Nanobody variants against the transcriptional regulator ClgR

The starting design was a 124-residue nanobody (VHH) that sat against a mostly helical surface of ClgR, a transcriptional regulator from Actinomycetes.

ClgR sequence, possibly a single domain: MTPEPLWRHLLGDQLRSIRHRRGDTLEETARRAGISPQYLSEIERGRKEPSSEMIAAVAGALGLTLAELIRAVAGNLRGPTCRAGYALAA

Starting nanobody: EVQLLESGGGEVQPGGSLRLSCAASGFTFSRYDMSWYRQAPGKQREWVSTIFVLGVTTYAESVKGRFTISRDNAKNTLYLQMSSLRAEDTAVYYCAKESLYDTDIEEETNETYWGQGTLVTVKP

Co-folded model of the target and the binder:
Amino acid sequence: MTPEPLWRHLLGDQLRSIRHRRGDTLEETARRAGISPQYLSEIERGRKEPSSEMIAAVAGALGLTLAELIRAVAGNLRGPTCRAGYALAA
Amino acid sequence: EVQLLESGGGEVQPGGSLRLSCAASGFTFSRYDMSWYRQAPGKQREWVSTIFVLGVTTYAESVKGRFTISRDNAKNTLYLQMSSLRAEDTAVYYCAKESLYDTDIEEETNETYWGQGTLVTVKP
């Protein structure tokens, strides 16, 4: 069994990826979610454990329900791929 | 090598429908979020829609309710069903393989890859 990444890292990566695809700035997304751009940056980097309410607010700012965000993150729970051979070094 | 080949573009009347397809190869299709982007003449490329690995779909506000993204992992094919087309939908449409946002894989597969595009023209 491969080690699972921490939830905050999976969440942060997914939020940042969605924001970038949309072309939304950190400032725009933070404003819509009602948080500072600095706090959103910390969430995206996996440095904060945001409350459920805050996760839902950020999801809403990105056009997703909380359930949709959770399903998007769950797609990454398969762990590191072994094709590259480097995933186990984490 | 990653290859994305869009098809299904053409000319259509306002209010009409088109279905775009994207044949993908050179990567494990089911592992990646897939998107459609478009670029109208003289404008920046803009995001249209994403379908996530587990099937969640998201849309730009300008196309919500009119476009439907889907994927068939068995056929390595991404689709965009477009309906109620308007003149402002005229653009070259690009299939995109989205980057993985995972440090361990990111160094090798973290770039967004684009197809060559397929032209959709909605007649005035």

All structures and effects here were predicted by a model, and binding was never measured. Numbering is sequential along each chain, without an antibody scheme.

Nanobody residues Asp33, Trp47, Thr50 and Glu98 gathered around ClgR Arg21, with Asp33 forming a salt bridge. CDR2 lay along the target from Leu64 to Gly75, while Tyr101 in CDR3 met ClgR Asp13, Arg16 and Ser17. Every swap was made in the nanobody, and each variant was compared with the parent sequence, meaning the best design up to that point.

Variant 1. The swap p.Val53Tyr replaced a CDR2 valine that rested on ClgR Gly75. Computed binding went down sharply, and the model could not place the nanobody reliably. Glycine lets a neighbour come close to the helix backbone, where a tyrosine ring probably lacked room.

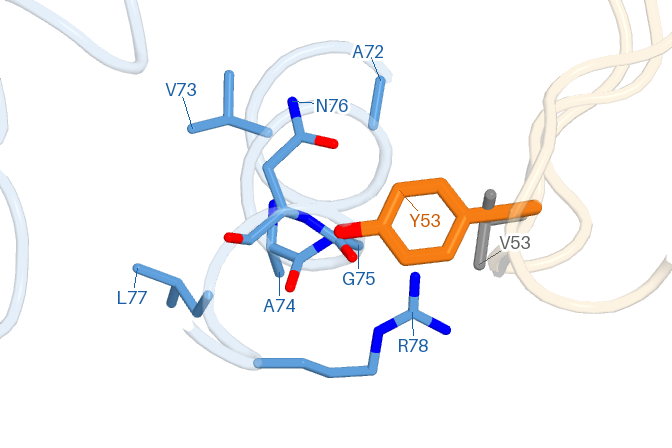
The swap p.Val53Tyr laid onto the parent pose, with the old side chain gray, the new one orange and ClgR residues, including Ala74, Gly75 and Arg78, blue. Only one of the repeated predictions is pictured each time, with dashes for its possible hydrogen bonds; the text counts only contacts that most of the models share.

Variant 2. In p.Leu54Tyr, the original CDR2 leucine lay against ClgR Ala74 and Gly75 and made a backbone hydrogen bond to Arg71. The variant ranked lower and had no dependable pose. A longer, rigid side chain may have fitted this stretch of helix less well.

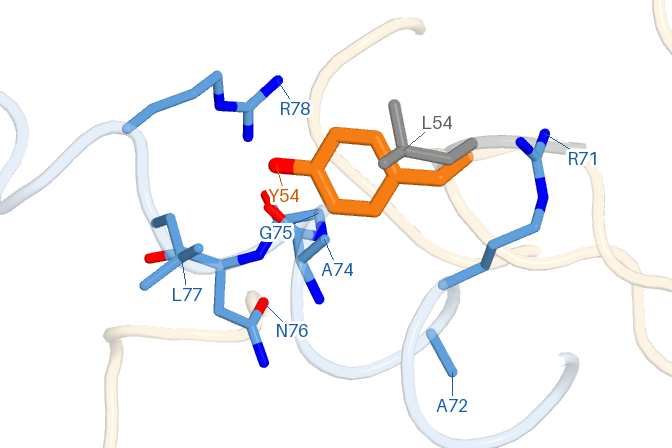
The swap p.Leu54Tyr overlaid on the parent pose, beside ClgR Arg71, Ala74 and Gly75.

Variant 3. The pair p.Leu54Tyr/p.Glu108Ile combined the same leucine swap with one at a CDR3 glutamate that had no steady target contact. It ranked far worse, and its placement was uncertain. The drop exceeded that for Tyr54 alone, suggesting an added cost from Ile108 that the contacts did not explain.

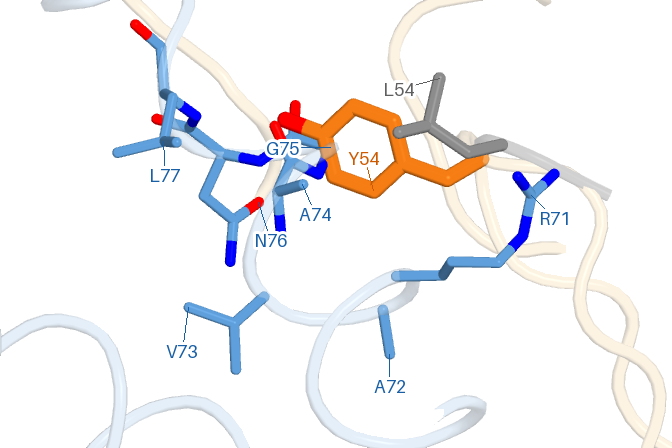
The p.Leu54Tyr swap of this pair on the parent pose, near ClgR Arg71, Ala74 and Gly75.

Variant 4. With p.Arg31Tyr, CDR1 gave up a positive charge close to ClgR Arg78. The ranking was essentially unchanged, so the parent sequence was kept. Tyr31 leaned on ClgR Pro80, while nanobody Thr50 lost contact with target Arg21. Any relief of repulsion was apparently small or offset.

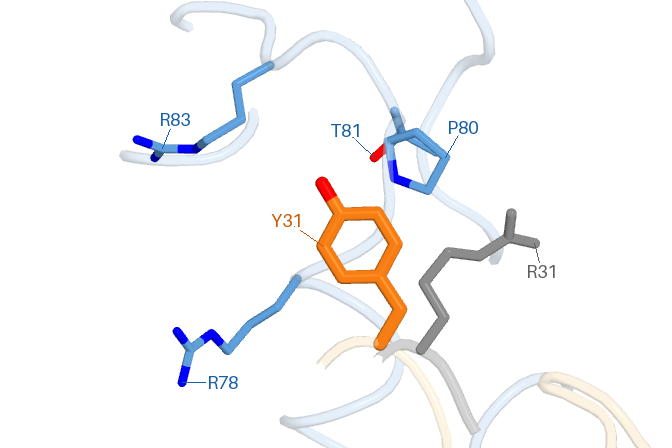
The swap p.Arg31Tyr with ClgR Arg78, Pro80, Thr81 and Arg83.

Variant 5. The CDR2 valine changed by p.Val56Lys sat against ClgR Glu68 and Arg71. The swap was predicted to impair binding severely, and no reliable pose emerged. Although lysine could in principle pair with Glu68, its length and its charge near Arg71 may have counted for more.

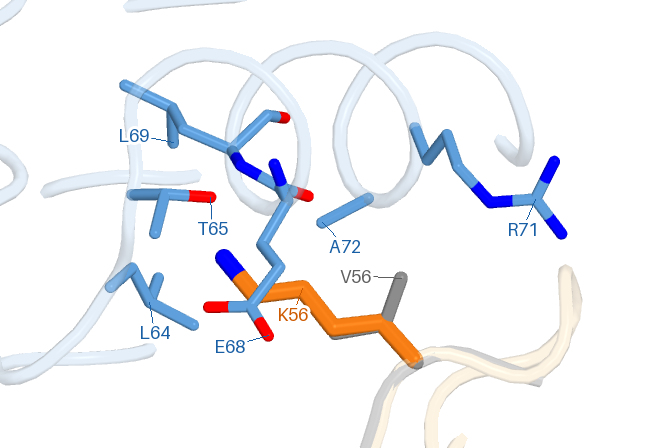
The swap p.Val56Lys superimposed on the parent pose, near ClgR Leu64, Glu68 and Arg71.

Variant 6. The swap p.Asp102Ser removed a CDR3 carboxylate with no steady target contact. Computed binding went up, and this became the parent sequence. Ser102 grazed ClgR Asp13 and Arg16, and nanobody Thr50 came away from target Arg21. With such light contact, the benefit plausibly came from removing a negative charge near Asp13.

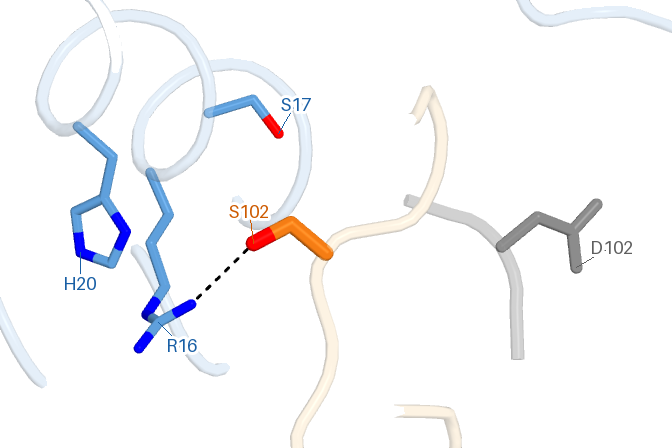
The swap p.Asp102Ser near ClgR Arg16, Ser17 and His20, with the old nanobody laid onto the new pose.

Variant 7. At the same position, p.Ser102Lys replaced the serine that brushed ClgR Asp13 and Arg16. It ranked higher and was carried forward. Lys102 made only glancing contact with Asp13. The order of aspartate, serine and lysine suggested a preference for positive charge near that target carboxylate, which would not require tight packing.

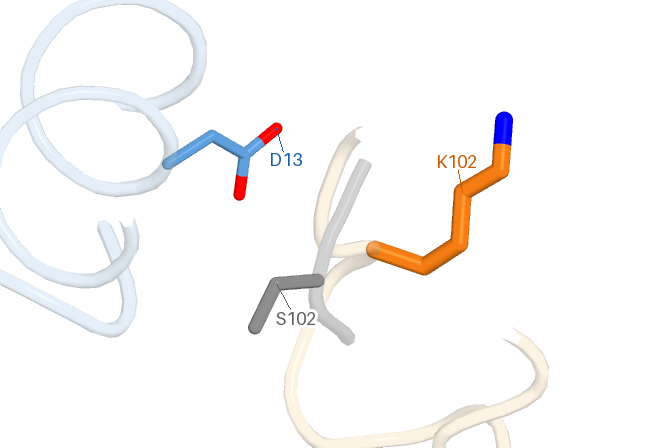
The swap p.Ser102Lys beside ClgR Asp13, with the old nanobody laid onto the new pose.

Variant 8. In p.Val53Ser, a small polar residue took the place of the valine on ClgR Gly75. The variant ranked worse. The pose shifted, leaving Ser53 only skimming Gly75 and Arg78. Nanobody Tyr101 gained contact with ClgR Leu10, but nanobody Asp33 stopped packing against Arg21. Serine probably supplied too little nonpolar surface, where tyrosine had supplied too much bulk.

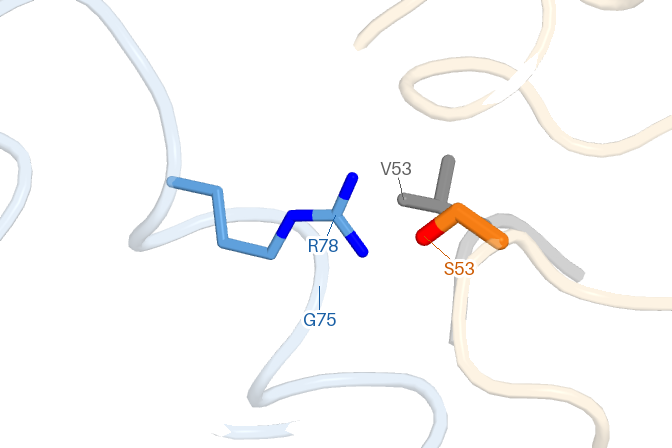
The swap p.Val53Ser with ClgR Gly75 and Arg78.

Variant 9. The pair p.Val56Tyr/p.Glu98Asp enlarged the residue against ClgR Glu68 and Arg71 and shortened the CDR3 acid against Arg21. Computed binding fell steeply, with no trustworthy pose. Crowding at position 56 or lost reach at position 98 could have been responsible, but neither swap was tested alone.

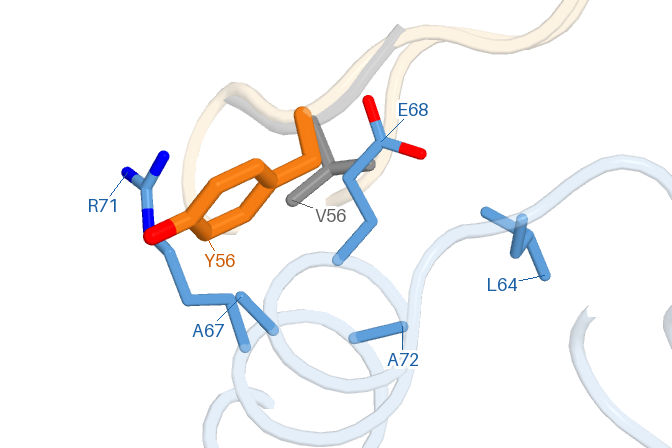
The p.Val56Tyr swap of this pair on the parent pose, near ClgR Leu64, Glu68 and Arg71.

Variant 10. The swap p.Leu54Phe put a ring without a hydroxyl where leucine met ClgR Arg71, Ala74 and Gly75. It ranked far lower and could not be placed with confidence. Taken with the tyrosine result, this pointed to the ring itself as the likely problem.

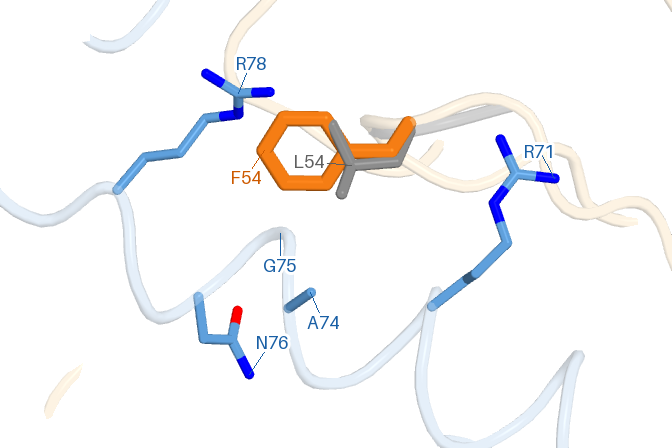
The swap p.Leu54Phe overlaid on the parent pose, beside ClgR Arg71, Ala74 and Gly75.

Variant 11. With p.Glu98Gln, the glutamate against ClgR Arg21 became a neutral amide of similar size. This was predicted to impair binding greatly, and the pose was unresolved. Because the shape changed so little, the negative charge beside Arg21 was probably what mattered.

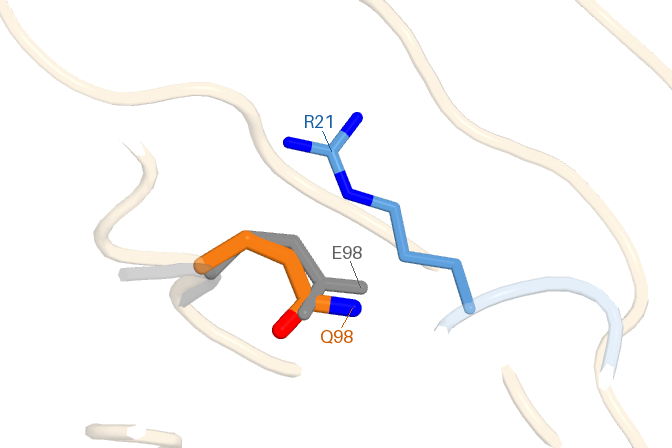
The swap p.Glu98Gln laid onto the parent pose, next to ClgR Arg21.

Variant 12. The swap p.Tyr101Pro replaced a CDR3 tyrosine that by now touched ClgR Asp13, Arg16 and Ser17 only lightly. It was predicted to improve binding and joined the parent sequence. Pro101 nestled against target Asp13, Gln14 and Asn76. Its compact ring may have let the loop sit closer while restricting backbone motion.

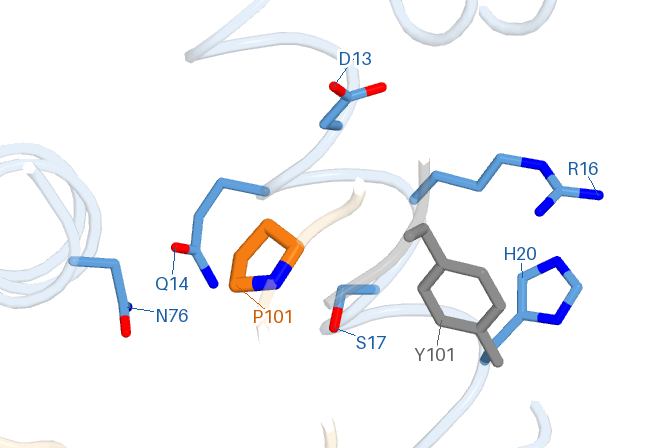
The swap p.Tyr101Pro among ClgR Asp13, Gln14, Arg16, Ser17 and Asn76.

Variant 13. On this parent sequence, p.Leu54Tyr again changed the leucine at ClgR Arg71, Ala74 and Gly75. Computed binding went far down. Tyr54 still touched Gly75 but lacked the Ala74 contact and the backbone hydrogen bond to Arg71, and nanobody Val53 lost its hold on Gly75. The ring seemed to lever this part of CDR2 off the helix, illustrating how a side chain can disturb a backbone interaction.

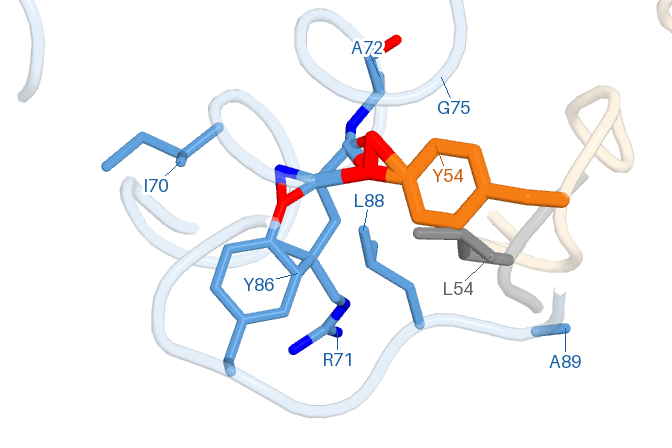
The swap p.Leu54Tyr with ClgR Arg71, Gly75, Tyr86 and Leu88.

Variant 14. In p.Val56Trp, the largest aromatic side chain replaced the valine against ClgR Glu68 and Arg71. The result ranked much worse, without a credible pose. Like the lysine and tyrosine variants at this position, it was consistent with a space suited to a small side chain.

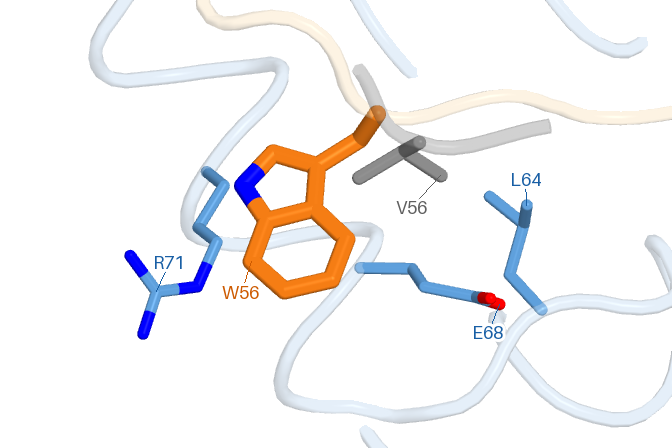
The swap p.Val56Trp superimposed on the parent pose, near ClgR Leu64, Glu68 and Arg71.

Variant 15. The pair p.Ser35Gly/p.Glu107Asp trimmed one residue in CDR1 and one in CDR3, neither in steady contact with the target. It ranked better, and both swaps were carried forward. The new residues also made no steady contact, but nanobody Ser99 gained a backbone hydrogen bond to ClgR Arg21. An indirect adjustment of CDR3 was plausible, though neither swap could be credited separately.

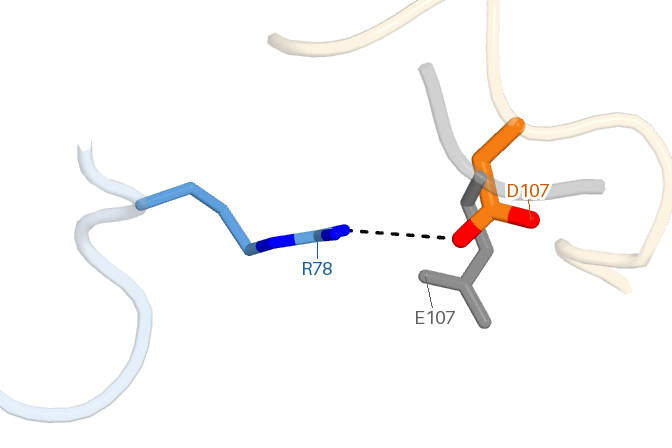
The p.Glu107Asp swap of this pair, with ClgR Arg78.

Variant 16. The swap p.Leu54Phe was applied to the updated parent sequence, whose leucine still met ClgR Arg71, Ala74 and Gly75. Computed binding dropped heavily, and the model settled on no clear placement. The changes elsewhere had apparently made no room for a ring.

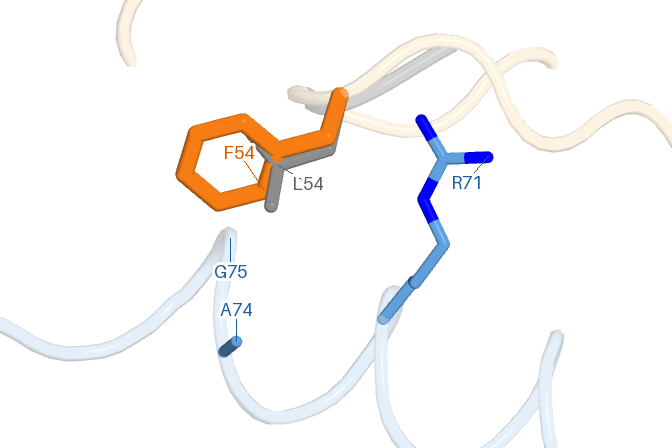
The swap p.Leu54Phe laid onto the updated parent pose, beside ClgR Arg71, Ala74 and Gly75.

Variant 17. The pair p.Leu54Phe/p.Lys102Asp changed that leucine together with the CDR3 lysine, which lay near the like charge of ClgR Arg16. It ranked far lower and gave no reliable pose. Phe54 alone had caused a large drop, so the share due to Asp102 was unclear, although aspartate had earlier ranked below serine and lysine there.

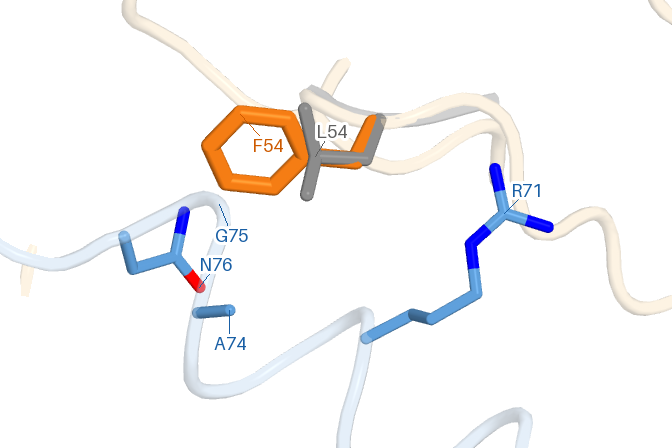
The p.Leu54Phe swap of this pair on the parent pose, near ClgR Arg71, Ala74, Gly75 and Asn76.

The best design overall was variant 15, carrying p.Ser35Gly/p.Tyr101Pro/p.Asp102Lys/p.Glu107Asp relative to the start. It ranked far higher than the starting design, and its interface was predicted with confidence.

Final nanobody: EVQLLESGGGEVQPGGSLRLSCAASGFTFSRYDMGWYRQAPGKQREWVSTIFVLGVTTYAESVKGRFTISRDNAKNTLYLQMSSLRAEDTAVYYCAKESLPKTDIEDETNETYWGQGTLVTVKP

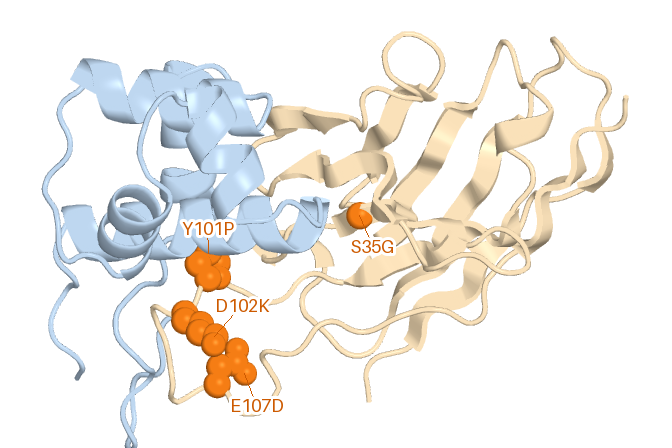
The final complex, with ClgR pale blue, the nanobody pale orange and side chains that differ from the start as orange spheres.

The predictions favored a binder that surrounded ClgR Arg21. In the final model, nanobody Asp33 and Glu98 formed salt bridges to it, Trp47 lay against it and Arg22, and Ser99 added a backbone hydrogen bond. Nanobody Phe52 covered target Ile18 and Ala72, and Thr58 met Leu64, although neither position was varied.

Along the target helix from Glu68 to Gly75, the preference was for aliphatic side chains of modest size: Val53, Leu54 and Val56. In CDR3, the predictions favored proline at 101 and lysine at 102, near ClgR Asp13, while Gly35 and Asp107 were supported only as a pair. They disfavored aromatic rings at nanobody positions 53, 54 and 56, serine at 53, lysine at 56, a neutral amide at 98 and aspartate at 102.